The target is a sulfurtransferase from Gammaproteobacteria, possibly one domain of the full protein: MTAMHIAGREVHFNKHGLLASFNDWDNDVAEALAAEQGLALNDCHWAVIHFLREYYAFHEIPPSPKVIIRAIGHQVSPHLPCTRKNLQSLFPMGGCKQACRLAGLPEFYCHSC

The starting design is a 68-residue minibinder: SLYRKIMRKYQRAYDKLAAKGHPEPAAIARRAMKRLRKLKKMGLSRQELEDYDEQADFIVRELERLAQ

Backbone model:
Amino acid sequence: MTAMHIAGREVHFNKHGLLASFNDWDNDVAEALAAEQGLALNDCHWAVIHFLREYYAFHEIPPSPKVIIRAIGHQVSPHLPCTRKNLQSLFPMGGCKQACRLAGLPEFYCHSC
Amino acid sequence: SLYRKIMRKYQRAYDKLAAKGHPEPAAIARRAMKRLRKLKKMGLSRQELEDYDEQADFIVRELERLAQ
């Protein structure tokens, strides 16, 4: 349906505005989508986004918020704790659903944390 | 077993959604079952099964809400 020009290449989205192919994602796609929503990505955002992609690539089912927090909290960040409450603050346009959209995952598989 | 419990959750959701004429949400439930069956053959830890059980409750709820 729609294509965007991101970082020198054409990136395709389906009729629901979701990334057309899971493997057509990179960090520049995430940055472009976040910028459209007025969101600046920090280290906690990236930790969540990359974890979502790695988990989904292997399990083919998105992780629950408990799994996300367990994985990220184990990688201790001295600046901001990546907690369940903090996830909603990090992704103000739908919480974990926003994170999944930025990560190029199917929206229906992600919690509304 | 926990695996069979999870599969029953998806099967019941599939049957209900298909019977009500919601093929897209029903297909999502069926794909979830297919992928979990594949993962089971590759080996799943108890931790992974517990995580999948929690996620299945959420996914089924969201699929049924979407069909409303």

The site spans the target's helical Tyr55, Phe58 and His59, a loop from Glu60 to Ser64, the following helix with Lys66, Val67 and Arg70, and a C-terminal patch around Phe108 and Tyr109. The binder meets it with helices 2 and 3. All structures and binding effects here are inferred by computation, not observed. Each design is compared with the template, the best design so far.

## Design 1

Leu66Val shortens a helix 3 side chain that packs on the target's Phe108. The result is a predicted loss, with no reliable placement of the binder. Valine probably falls short of the ring, and its β-branch suits a helix less well.

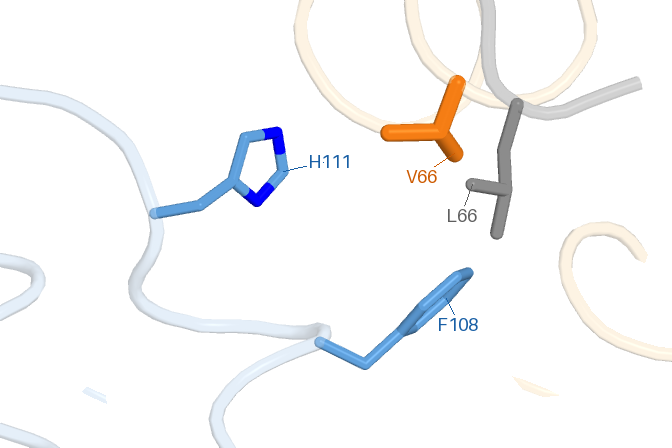
Leu66Val beside the target's Phe108 and His111, with the old side chain gray, the new one orange and target residues blue. The close-ups each come from a single predicted structure, whose polar contacts are dashed; the description keeps to bonds found in a majority of the models.

## Design 2

Asp51 in helix 3 lies against the target's Val67 and forms a salt bridge with its Arg70. Asp51Glu brings a predicted loss and an uncertain binding mode. The charge is unchanged, so the extra methylene may push the carboxylate out of position.

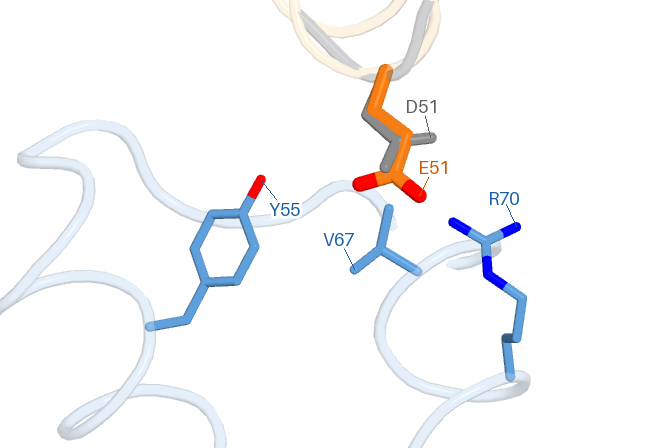
Asp51Glu, overlaid on the template's pose, with the target's Tyr55, Val67 and Arg70.

## Design 3

Lys38Ile + Leu39Glu alters helix 2, where Lys38 grazes the target's Glu60 and Leu39 packs on its His59. Predicted binding is about level, and the template stays. The binder sits differently, with Ile38 brushing His59 while Glu39 hydrogen-bonds to the target's Ser64 and rests against Val67. One arrangement seems to be traded for a comparable one.

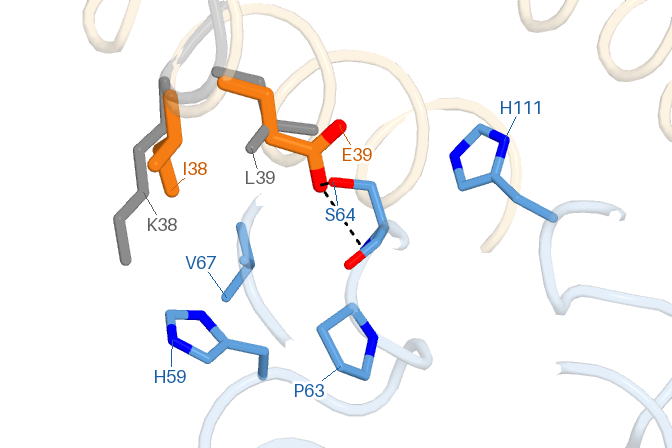
Lys38Ile + Leu39Glu, the old binder overlaid on the new pose, with the target's His59, Ser64 and Val67.

## Design 4

Glu62Gln neutralizes a helix 3 residue that only skims the target's Lys97 and Phe108. The prediction is essentially unchanged, so the edit is not kept. Gln62 packs on Phe108 and hydrogen-bonds to its backbone, but the binder's Ile28 leaves that ring, and such exchanges may cancel out.

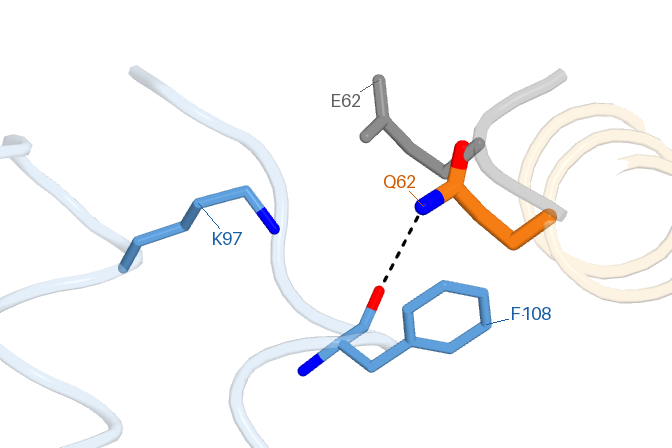
Glu62Gln with the target's Lys97 and Phe108.

## Design 5

Tyr52Leu replaces a helix 3 ring that hydrogen-bonds to the target's His59 and packs on both His59 and Ile61. This gives a predicted gain and becomes the template. Leu52 itself makes only glancing contacts, but the binder's Arg35 now hydrogen-bonds to the backbone of the target's Phe58, and Leu39 packs on that ring. Removing bulk plausibly lets helix 2 settle against the target.

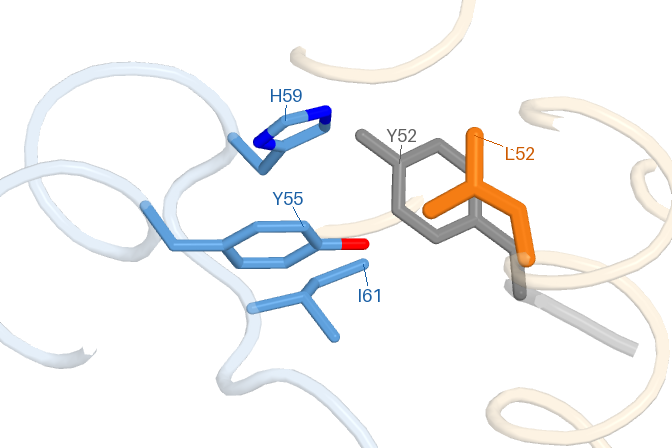
Tyr52Leu with the target's Tyr55, His59 and Ile61.

## Design 6

In Arg35His + Gln47Val, the helix 2 arginine being replaced holds the target's Phe58 backbone and lies along His59 and Glu60, while Gln47 in helix 3 grazes the target's Arg70. A large predicted loss follows, without a dependable pose. Histidine's shorter reach is a likely cause, though the edits cannot be separated.

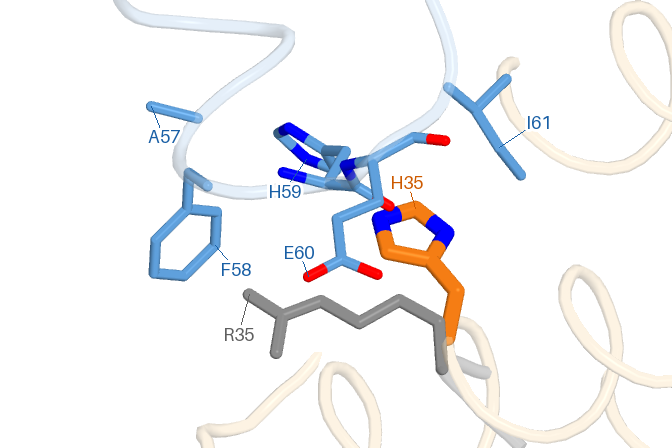
Arg35His, overlaid on the template's pose, with the target's Phe58, His59 and Glu60.

## Design 7

Arg35Leu + Phe58Tyr changes the same arginine along with the binder's own Phe58, which lightly touches the target's Ser112 from helix 3. The predicted loss is large, and the complex is unresolved. Leucine cannot supply arginine's hydrogen bond, but the added hydroxyl at 58 could also be responsible.

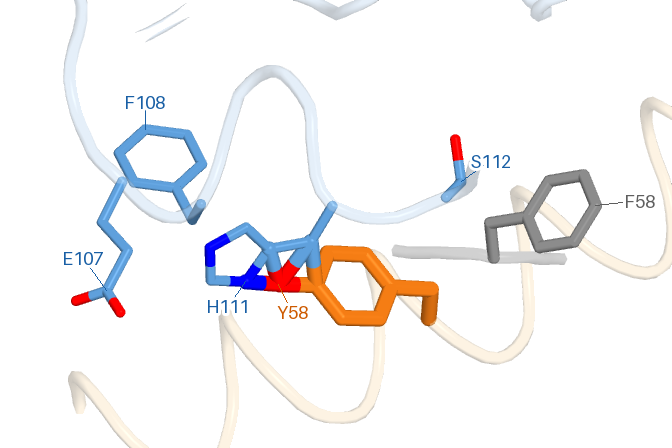
Phe58Tyr with the target's Glu107, Phe108, His111 and Ser112.

## Design 8

Arg35Met + Glu48Asn replaces the arginine on the target's Phe58 to Glu60 stretch and a helix 3 glutamate just touching its His59. The pair yields a predicted loss. Met35 still packs on His59 and Glu60 but lacks the backbone hydrogen bond, and Asn48 has no lasting contact. A flexible chain appears to cover only part of arginine's role, although the second edit may contribute.

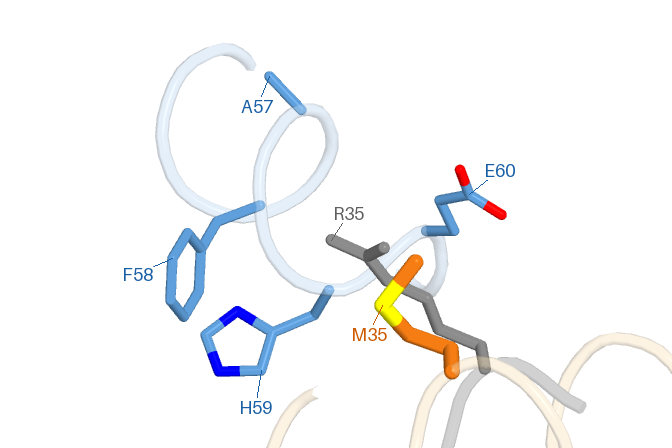
Arg35Met with the target's Phe58, His59 and Glu60.

## Design 9

Glu54Asp shortens the helix 3 acid that forms a salt bridge with the target's Lys66. The outcome is a large predicted loss, with no trustworthy pose. Charge alone seems insufficient, perhaps because aspartate cannot span the gap.

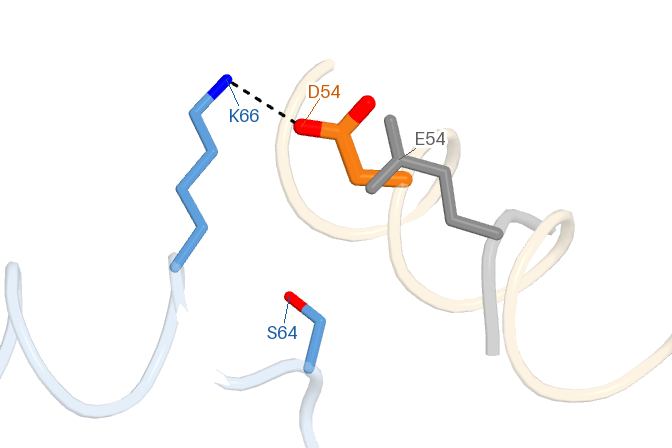
Glu54Asp with the target's Ser64 and Lys66.

## Design 10

Gln47Asn + Leu66Lys edits both ends of helix 3, where Gln47 brushes the target's Arg70 and Leu66 rests on its Phe108. This produces a large predicted loss and leaves the placement in doubt. A charge in place of that hydrophobic contact is the likelier culprit, given the sensitivity seen with Leu66Val, but neither edit is isolated.

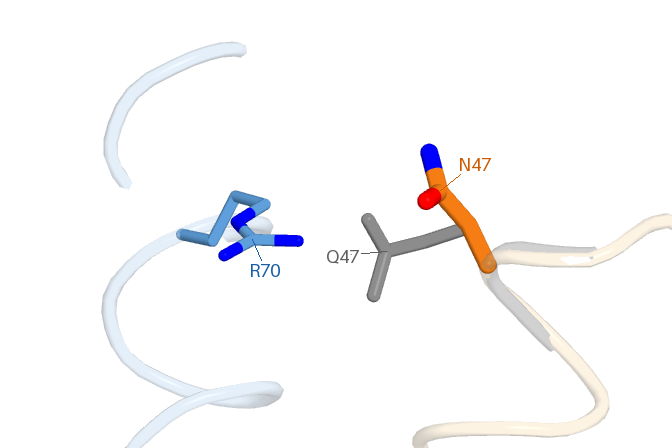
Gln47Asn, overlaid on the template's pose, with the target's Arg70.

## Design 11

Glu54Lys reverses the charge of the residue paired with the target's Lys66. Again the predicted loss is large, and no convincing complex emerges. An attraction presumably becomes a repulsion between two lysines.

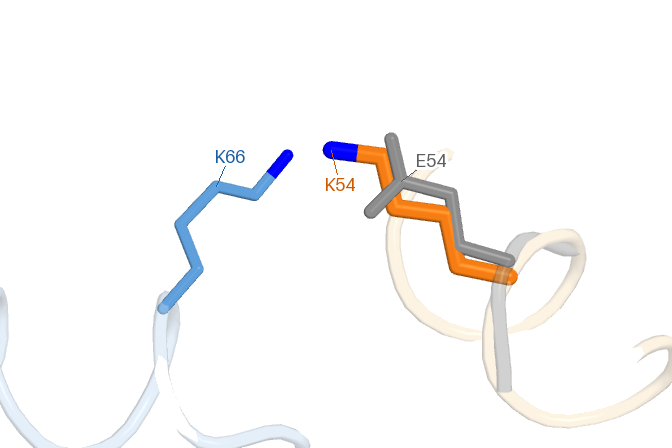
Glu54Lys, overlaid on the template's pose, with the target's Lys66.

## Design 12

Leu39 in helix 2 now packs on the target's Phe58 and His59. Leu39Phe causes a large predicted loss, with the binding mode uncertain. A rigid ring may be too bulky to fit against these two in the template's arrangement.

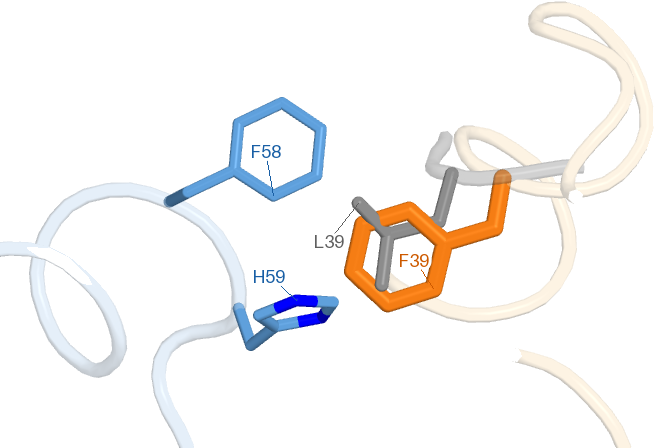
Leu39Phe with the target's Phe58 and His59.

## Design 13

Arg35Tyr is a single edit at the residue that grips the target's Phe58 backbone and flanks His59 and Glu60. It comes out as a large predicted loss, with no secure pose. Here position 35 alone is responsible. Like the other replacements, tyrosine probably cannot match arginine's combination of reach, hydrogen bonding and positive charge near Glu60.

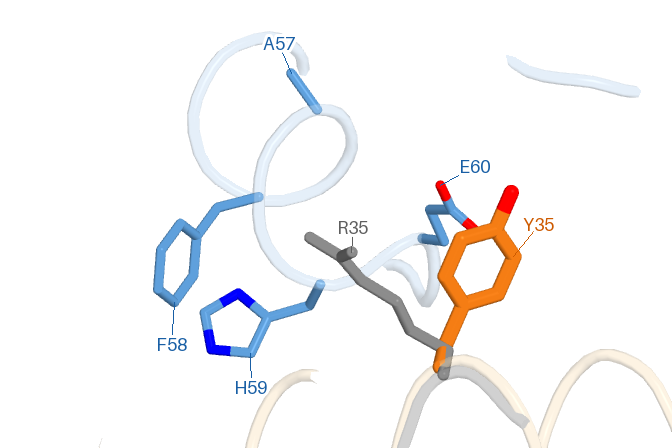
Arg35Tyr, overlaid on the template's pose, with the target's Phe58, His59 and Glu60.

## Design 14

Met42Leu changes a helix 2 residue lying on the target's Phe58. Conservative as it looks, it gives a large predicted loss and an unreliable pose. Methionine's longer, unbranched chain may follow the ring in a way leucine cannot.

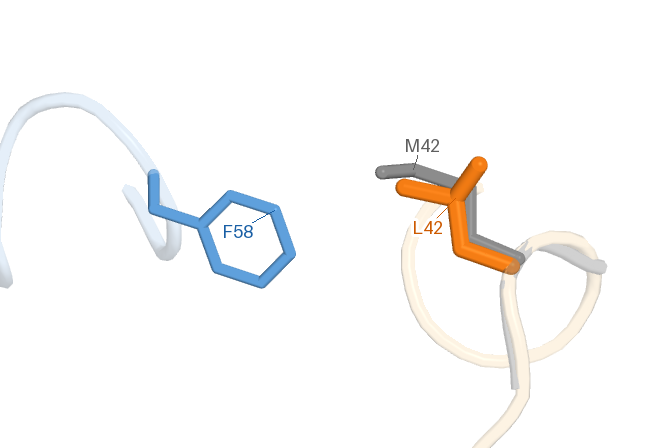
Met42Leu, overlaid on the template's pose, with the target's Phe58.

## Design 15

Gln11Glu + Phe58Met combines a helix 1 position that has no persistent target contact with the binder ring that skims the target's Ser112. The result is a predicted gain, and both edits enter the template. Met58 packs on the target's Ser64, Pro65 and Cys113, and the binder's Ile59 regains an earlier contact with Tyr109. Methionine's flexibility is a plausible explanation, but an indirect effect of Glu11, still out of contact, cannot be excluded.

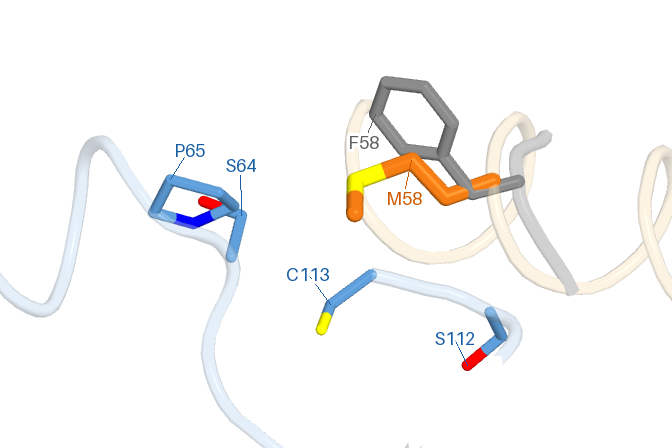
Phe58Met with the target's Ser64, Pro65, Ser112 and Cys113.

## Design 16

In this template the binder's Glu54 hydrogen-bonds to the target's Ser64. Glu54Ser leads to a large predicted loss, with no clear placement. Taken with aspartate and lysine, serine suggests that this position needs both length and negative charge.

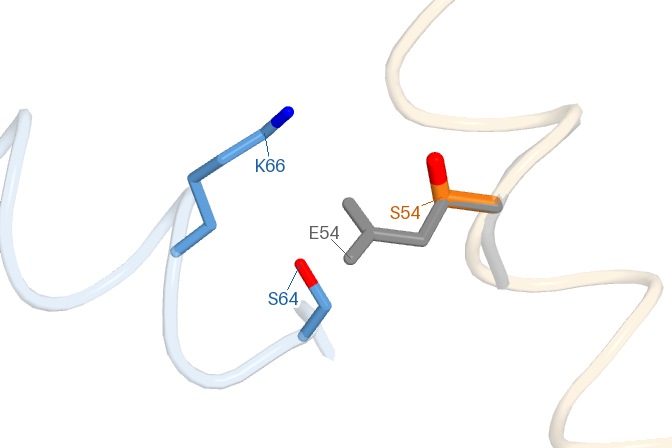
Glu54Ser, overlaid on the template's pose, with the target's Ser64 and Lys66.

## Design 17

Ala32Ile enlarges a helix 2 residue that only just reaches the target's Ile61. It earns a predicted gain and is kept. Ile32 packs on the target's Ile61 and Tyr109, the binder's Leu36 and Leu52 also close on Ile61, and its Glu48 hydrogen-bonds to His59. A few other contacts lapse, but filling this hydrophobic gap apparently outweighs them.

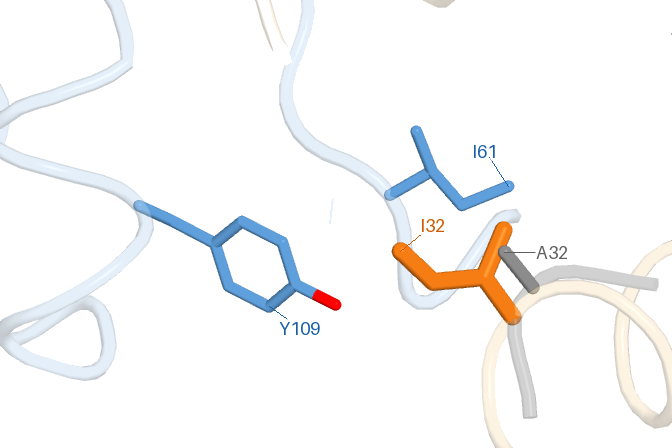
Ala32Ile with the target's Ile61 and Tyr109.

## The final design

Design 17 is the best overall, carrying Gln11Glu + Ala32Ile + Tyr52Leu + Phe58Met. It shows a large predicted gain over the start, and its interface is modelled with confidence.

Its sequence is: SLYRKIMRKYERAYDKLAAKGHPEPAAIARRIMKRLRKLKKMGLSRQELEDLDEQADMIVRELERLAQ

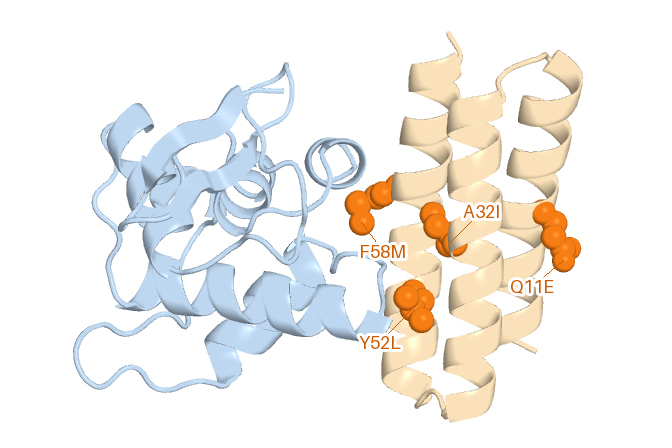
The final complex, target pale blue and binder pale orange, with side chains that differ from the start as orange spheres.

## What this target wants

The predictions favor aliphatic side chains fitted closely to the target's hydrophobic patches. The binder's Ile32, Leu36 and Leu52 surround the target's Ile61, while Leu39 and Met42 cover its Phe58. Binder residues Ile28, Ile59, Leu63 and Leu66 gather on the target's Phe108, though only Leu66 among them is tested. A flexible methionine at binder position 58 appears to suit the target's Ser64 and Pro65.

The favored polar anchors have a specific reach. The binder's Arg35 hydrogen-bonds to the backbone of the target's Phe58 and His59 and pairs with Glu60. Its Asp51 pairs with the target's Arg70, and its Glu54 with Lys66. The binder's Gln55 also holds the target's Pro62 backbone, but is never varied.

The predictions argue against replacing the binder's Arg35, lengthening Asp51, shortening or reversing Glu54, branching Met42, shrinking Leu66, or placing a bulky ring at 39 or 52. Even conservative swaps can bring predicted losses at these contacts, whereas the predicted gains accompany making room at 52, adding flexibility at 58 and filling space at 32.